# Fitting a minibinder to a DUF4406 protein

A tyrosine sits in a loop of the DUF4406 domain-containing protein from Corynebacterium, amid a site assembled from helix, strand and loop residues. This protein is the target of an 82-residue helical minibinder.

Target sequence: MTQIAMYLAGPMTGIPEYNYPTFHAAANKFRAAGYTVLSPAEDEYESQLTAPLPENAEHKYDHYLRLGIEKLLKADAVHMLQGWQSSAGATLEHDIAQKLRLAITYEEPPAS

Starting binder: QEDLALNKDELRAAHVLALQYFVRTGDPKVAKAFNELYRRGEESEDDEERVDVAEVVSDNPEFRREFLRFLAAYRRRARARR

The predicted pose of the binder on its target:
């Protein structure tokens, strides 16, 4: 028996706290509704948000993008957080989700 | 009387509608109900099995109206594709 999994996609780089509070709020909302949530804000280390960005950050984008895509491939649906259109990673994940015909929901529906 | 016994494709599409309703309104009740029905539908080996959603939608008139409109359009597209 496989539980339905939601992947969260949205901007992280360049936002205070990597926008993790936004991801956590969305995760709590969907988990309260009975969904499994796959969130890049919860990758491997629960407490990593409190640490400063390491000196080797130049390749961290690729690393986190790979982790996000792995979670996306395990997901049944993806939820696009506010501001995702301004994020290269989230935009890529949105394109992948469309091509894989995953269910997509949006925190802010597209303007038109 | 609308036929509210959904096949697997219809159930998946209706579940997305219920998720969007939850996102828009903050009310999780319909999404929770469809999540349970969706999981059971996905686990079934009987491709002809249908899931009756009448009870789930009857308790929320606002969602029921949106759902009936959605289902009619969805079924119309499916027949046209035949």
């Amino acid at each position: 028996m496989t539980q339905i999994a939601m992947y969260l996609a949205g901007p992280m780089t360049g936002i205070p706290e990597y926008n993790y509070p936004t991801f956590h709020a969305a995760a709590n909302k969907f988990r309260a509704a009975g969904y499994t949530v796959l969130s890049p804000a919860e990758d491997e280390y629960e407490s990593q948000l409190t640490a400063p960005l390491p000196e080797n950050a130049e390749h961290k984008y690729d690393h986190y993008l790979r982790l996000g895509i792995e979670k996306l491939l395990k997901a049944d649906a993806v939820h696009m957080l506010q501001g995702w259109q301004s994020s290269a990673g989230a935009t890529l994940e949105h394109d992948i989700a469309q091509k894989l015909r995953l269910a997509i929901t949006y925190e802010e529906p597209p303007a038109s | 009387q609308e036929d509210l016994a959904l096949n697997k494709d219809e159930l998946r599409a209706a579940h997305v509608l219920a998720l969007q309703y939850f996102v828009r309104t903050g009310d999780p009740k319909v999404a929770k109900a469809f999540n349970e029905l969706y999981r059971r539908g996905e686990e079934s080996e009987d491709d002809e099995e249908r899931v009756d959603v009448a009870e789930v939608v009857s308790d929320n008139p606002e969602f029921r109206r949106e759902f009936l409109r959605f289902l009619a359009a969805y079924r119309r597209r499916a027949r046209a594709r035949r």

All structures here are computed, and every verdict on binding is a prediction drawn from the modelled interface, not a measurement.

The tyrosine is target Y35. At the start, H15 and L19 on the binder's first helix lie against it, while the second helix meets target I4, A33 and G34. Target residues are always marked as such, and all others belong to the binder. Each trial alters the running best, initially the starting design.

## Trial 1

What does E42R, on the second helix, do?

Result: It is predicted to boost binding. E42 has no lasting contact with the target, whereas R42 rests against target I4 and forms a salt bridge with target D76. Replacing a negative charge with a positive one near that aspartate probably explains the gain. E42R enters the running best.

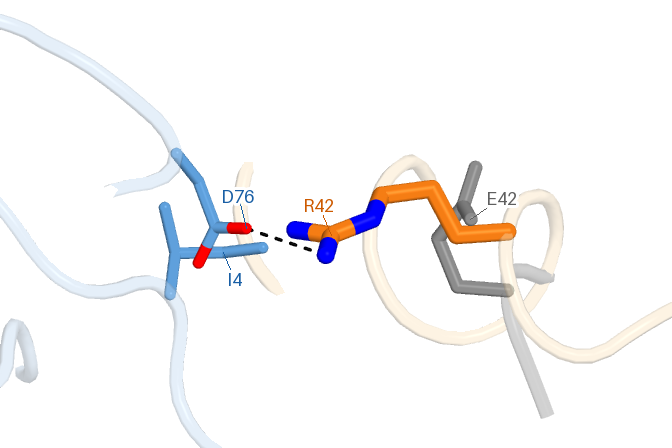
E42R is shown with the old side chain in gray, the new one in orange, and target I4 and D76 in blue. Only one of the repeated predictions is pictured each time, with dashes for its possible hydrogen bonds; the discussion ignores those that don't recur across predictions.

## Trial 2

How does V23Y, on the first helix, compare?

Result: The variant is predicted to bind worse. The tyrosine hydrogen-bonds to target E107, but valine's contact with target H79 and its backbone hydrogen bond to target K29 disappear. The binder shifts, making new contacts with target A103 while Q20 loses its bond to the backbone of target Y106. The larger ring seems to fit only by displacing the binder, and V23 stays.

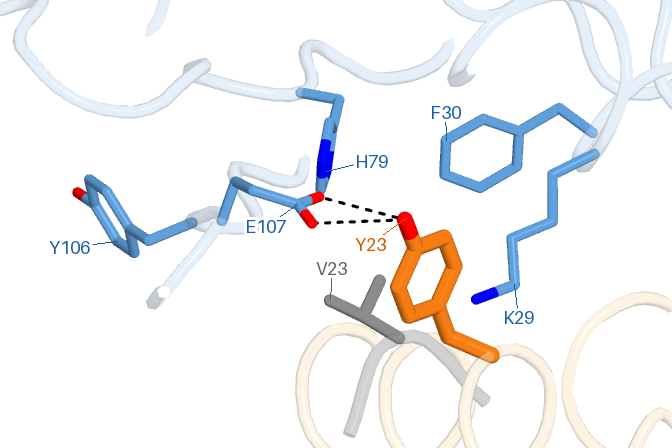
V23Y appears beside target K29, F30, H79 and E107.

## Trial 3

What follows from L19Y+Q20M, neighbours on the first helix?

Result: The pair is strongly disfavored by the calculation. In the running best, L19 nestles against target M6, Y35 and T105, and Q20 hydrogen-bonds to the backbone of target Y106. The variant cannot be placed reliably, so its contacts are unknown. Tyrosine may be too bulky, and methionine lacks glutamine's hydrogen-bonding amide, but neither swap can be blamed alone.

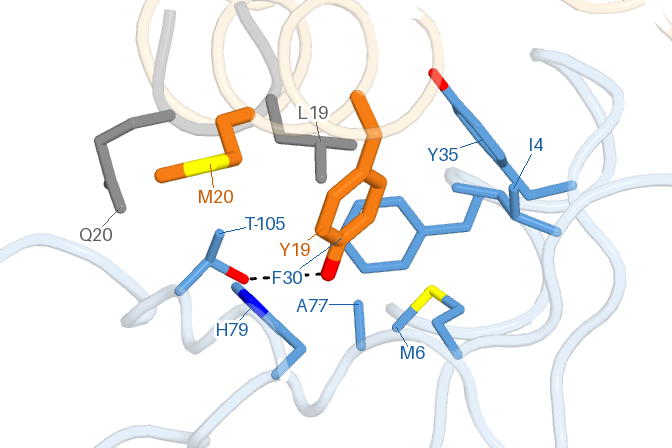
L19Y+Q20M is drawn with target M6, F30, Y35 and T105.

## Trial 4

How do the same positions respond to L19H+Q20H?

Result: This design is expected to be a weaker binder. H19 hydrogen-bonds to target Y35 but gives up target M6 and T105, while H20 only grazes target T105 and Y106. Contacts from V23 and K32 also lapse. The new polar bond apparently fails to repay the lost packing and backbone bond.

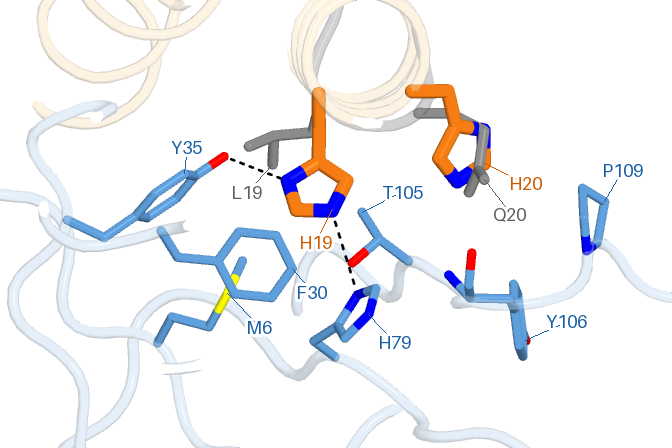
L19H+Q20H is shown near target M6, Y35, T105 and Y106.

## Trial 5

What is the effect of A31V+N35F on the second helix?

Result: Together they are predicted to diminish binding sharply. Beforehand, A31 brushes target Y35, and N35 lies against target I4 and Y35 while hydrogen-bonding to the backbone of target G34. No dependable bound arrangement emerges afterward. Both swaps add bulk near the target tyrosine, so crowding is plausible, as is a cost for removing the amide.

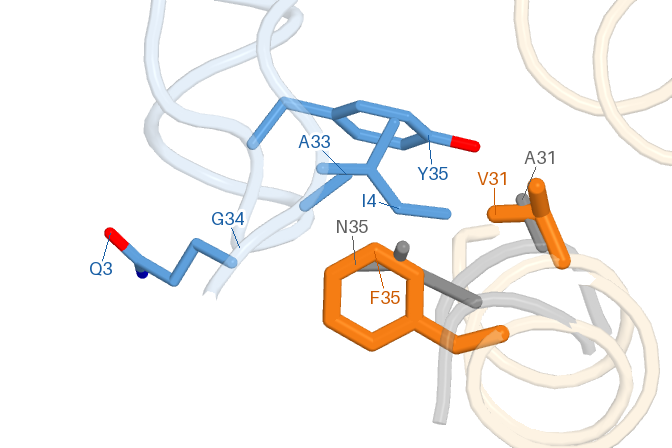
A31V+N35F appears with target I4, G34 and Y35.

## Trial 6

What happens with L19E alone?

Result: The variant is inferior by the score. Glutamate touches and hydrogen-bonds to target Y35, but leucine's contacts with target M6 and T105 vanish, and V23 parts from target E107. As with histidine, a polar group seems a poor substitute for leucine's hydrocarbon, and partly burying a charge may add to the cost.

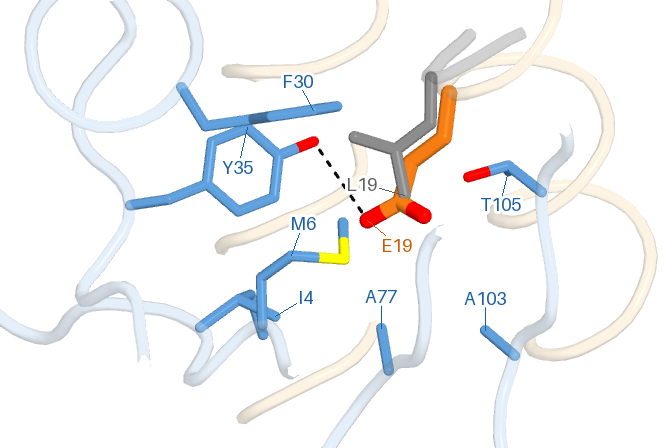
L19E is drawn among target M6, F30, Y35 and T105.

## Trial 7

How does the charge reversal R12E, on the first helix, fare?

Result: It is probably disfavored by the calculation, though some doubt remains. R12 lies near the like charge of target R101, so glutamate might look attractive. However, R12 also hydrogen-bonds to that residue's backbone, and the shorter E12 hardly reaches it. The bond may outweigh the repulsion, and R12 stays.

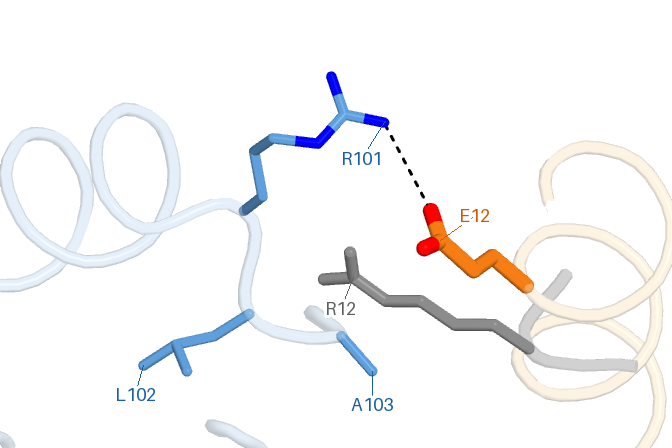
R12E is shown beside target R101, L102 and A103.

## Trial 8

What comes of V16A+P28E, a swap on each contacting helix?

Result: The design is predicted to bind better. A16 keeps valine's contact with target A103, and E28 touches target A33 more lightly than proline does. Elsewhere, D9 gains a salt bridge with target R101, Q20 settles against target T105, and N35 hydrogen-bonds to target Y35, although L19 and V23 lose some packing. A subtle reseating may be responsible, but the credit cannot be divided. Both swaps join the running best.

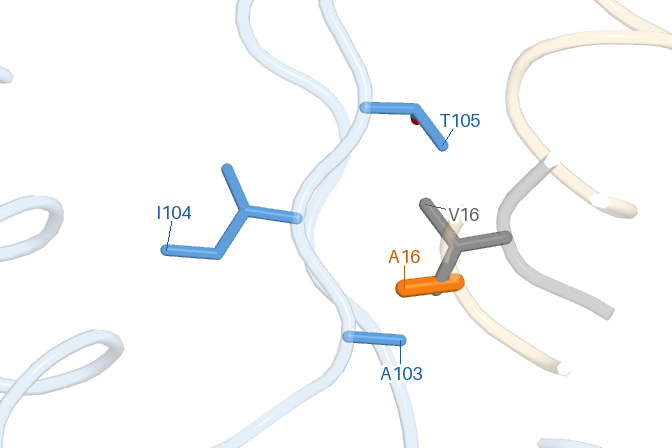
V16A appears next to target A103, I104 and T105.

## Trial 9

Where does L19V+A73E leave the design?

Result: It is expected to be a weaker binder. L19 now leans on target Y35, whereas V19 meets target F30 and T105 instead. F22 and N35 also lose interactions with the target tyrosine, though H15 gains some. Position 73, on the fourth helix, makes no lasting contact in either form. That suggests the shorter valine is the cause, without isolating it.

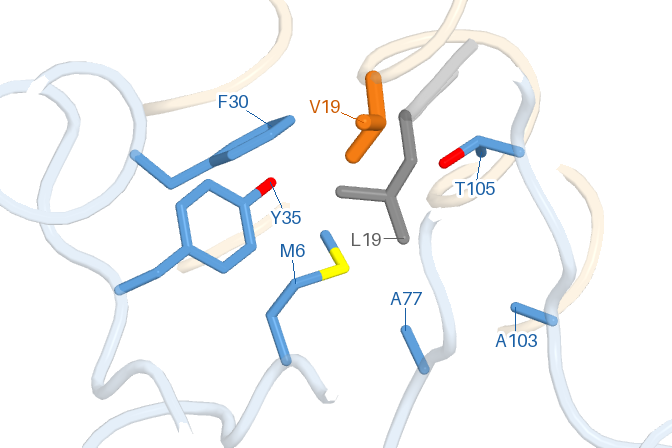
L19V is drawn with target F30, Y35 and T105.

## Trial 10

What does A31Y do?

Result: The variant is predicted to bind far worse. Alanine's methyl group just skims target Y35, and with tyrosine in its place the binder has no trustworthy docked position. A likely reading is that the light contact marks a tight space with no room for a ring.

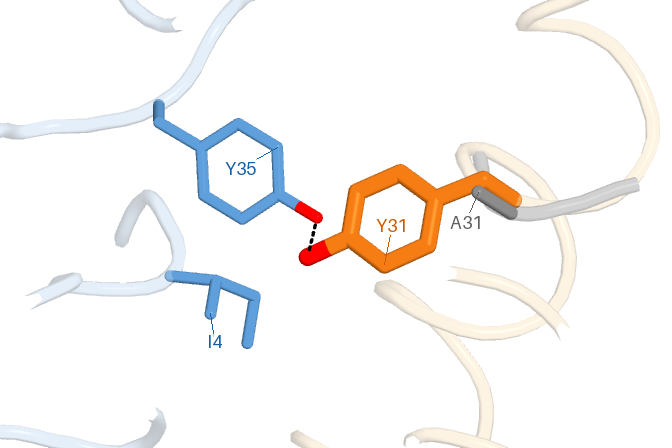
A31Y is shown near target I4 and Y35.

## Trial 11

How does K32M, on the second helix, affect the interface?

Result: It is predicted to diminish binding. K32 hydrogen-bonds to the backbone of target A33, which M32 only brushes. Methionine has a similar reach but no amine to offer a carbonyl oxygen, which probably accounts for the loss. A new bond from R39 to the backbone of target T2 does not appear to compensate.

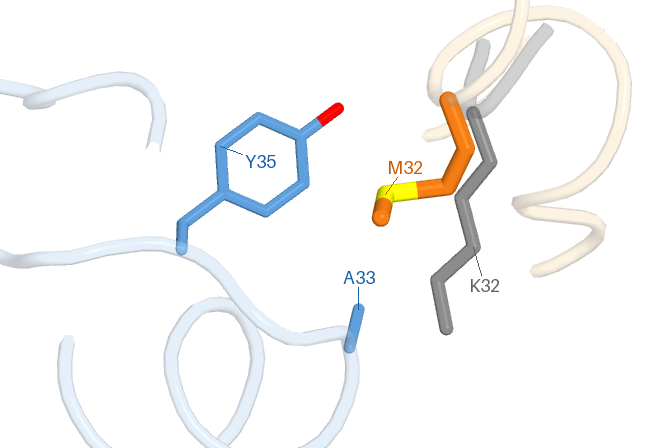
K32M appears beside target A33 and Y35.

## Trial 12

What changes with E28N?

Result: The design is inferior by the score. E28 grazes target A33, and N28 grazes target A32 and A33, so the direct contacts explain little. The effect may be indirect: F22 and N35 lose interactions with target Y35, even as H15 gains a hydrogen bond to it and L19 reaches target T105.

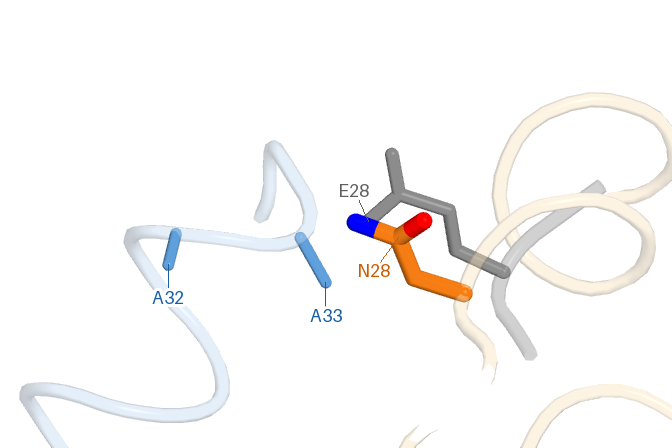
E28N is drawn next to target A32 and A33.

## Trial 13

What if Q20N+E28D shortens both side chains while preserving their chemistry?

Result: The calculation disfavors the pair. N20 still lies against target T105, but its hydrogen bond moves from the backbone of target Y106 to that of target I104. D28 remains at the fringe, by target A32 and A33. Length seems to matter at one or both positions, and Q20 and E28 stay.

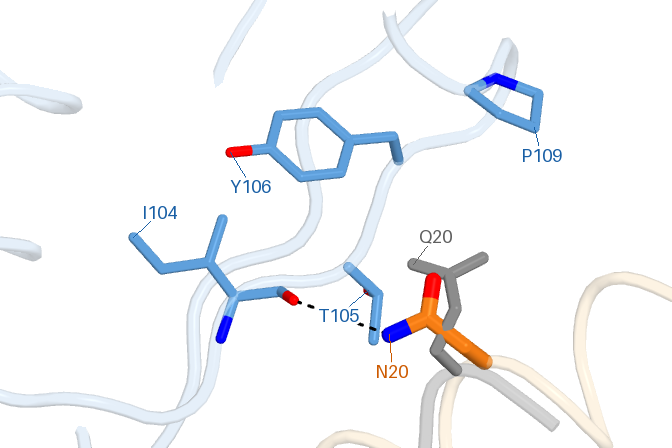
Q20N is shown along target I104, T105 and Y106.

## Trial 14

How does N35D, which turns an amide into an acid, compare?

Result: It is superior by the score and becomes the running best. Like asparagine, D35 contacts target I4 and Y35 and hydrogen-bonds to the tyrosine. Nearby, K32 gains a bond to the backbone of target G34 and packing against target Y35. The carboxylate may accept the tyrosine's hydrogen bond more strongly, or help orient K32 one helical turn away.

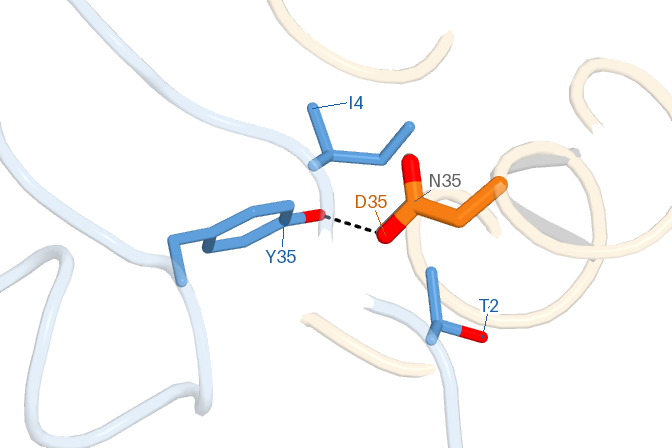
N35D appears with target T2, I4 and Y35.

## Trial 15

What is the outcome of A31L?

Result: The variant is expected to be a much weaker binder. Leucine presses on target Y35 more fully than alanine, and L19 gains contacts. However, F22 loses target Y35, E28 loses target A33, and K32 loses its bond to target G34. Extra bulk probably wedges these neighbours off the loop, consistent with the valine and tyrosine trials at position 31.

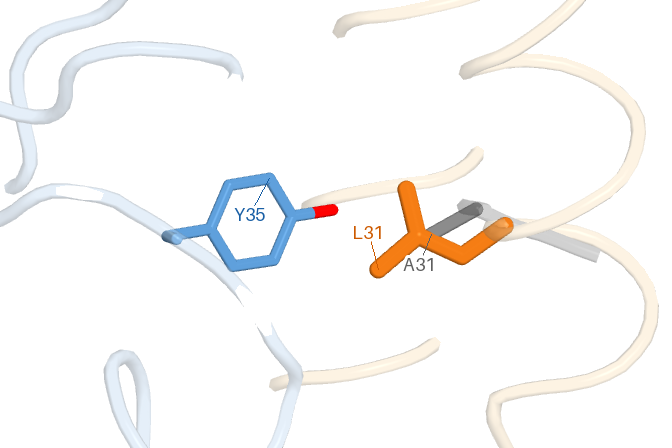
A31L is drawn beside target Y35.

## Trial 16

What does H15F, on the first helix, do?

Result: It is favored by the calculation and carried forward. By this stage H15 makes only glancing contact with target I4, whereas F15 sits against target I4 and A103. R12 gains packing with target L102 and A103, and L19 with target M6, while F22 and V23 give up some contacts. A nonpolar ring probably suits this hydrophobic strand surface better than polar histidine.

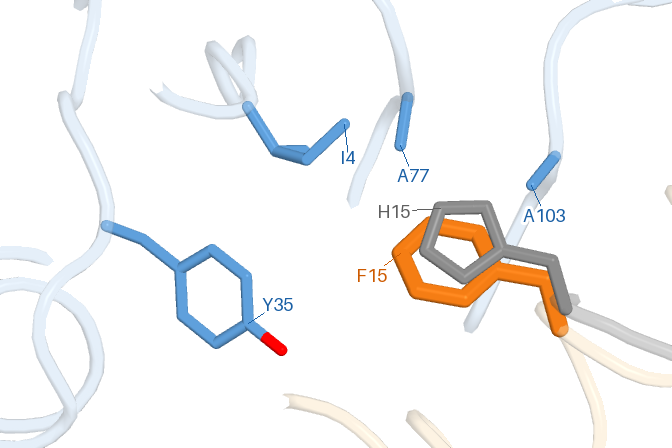
H15F is shown among target I4, Y35, A77 and A103.

## Trial 17

How does R39K, on the second helix, fare?

Result: Predicted binding is essentially unchanged, and the running best keeps R39. Lysine preserves the contacts with target T2 and I4, the hydrogen bond to the backbone of target Q3, and the salt bridge with target D76. Either long, positive side chain seems able to do the job.

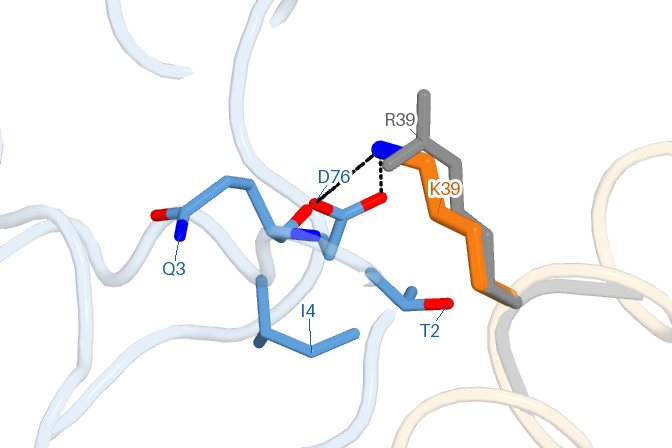
R39K appears with target T2, Q3, I4 and D76.

## Trial 18

What follows from Y38M+R39Q?

Result: The pair is predicted to bind worse. Y38 lies against target I4, D76 and A103 and hydrogen-bonds to the backbones of target D76 and A103, whereas M38 scarcely meets target I4. Q39 bonds to the backbone of target T2 but cannot form the salt bridge with target D76. R12 and R42 lose contacts too. Removing the ring, the hydroxyl or the charge could each contribute.

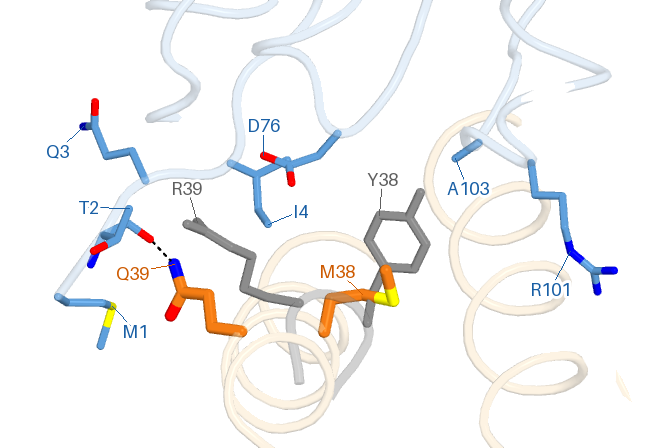
Y38M+R39Q is drawn near target T2, I4, D76 and A103.

## The final design

The overall best carries H15F+V16A+P28E+N35D+E42R and is predicted to bind far better than the start, with a confidently modelled interface.

Final binder: QEDLALNKDELRAAFALALQYFVRTGDEKVAKAFDELYRRGRESEDDEERVDVAEVVSDNPEFRREFLRFLAAYRRRARARR

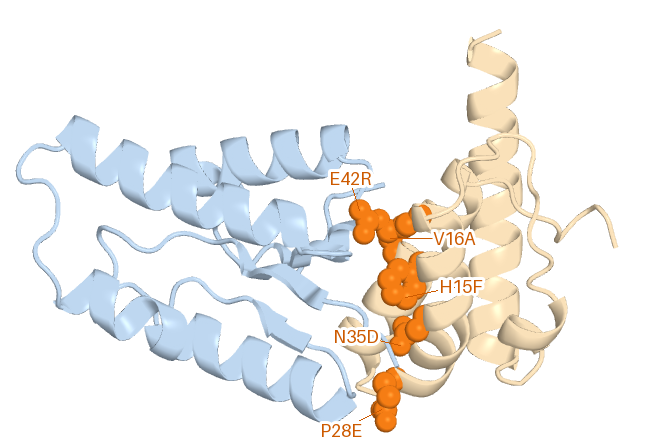
The whole final complex shows the target in pale blue and the binder in pale orange, with side chains that differ from the start as orange spheres.

## What this target wants

On the first helix, the predictions favor nonpolar side chains over target I4, M6, Y35 and A103: phenylalanine at 15 and leucine at 19. Every tested design that replaces L19 is disfavored. Valine is preferred to tyrosine at 23, while Q20 and probably R12 supply useful reach to the target's backbone. Alanine at 16 and glutamate at 28 are favored as a pair.

On the second helix, the predictions favor surrounding the target Y35 loop with a small alanine at 31, a hydrogen-bond donor such as lysine at 32, and aspartate at 35. Around target D76, they favor tyrosine at 38, arginine or lysine at 39, and arginine at 42.

The calculations argue against added bulk at 31, polar side chains at 19, and swaps that give up hydrogen bonds to the target's backbone.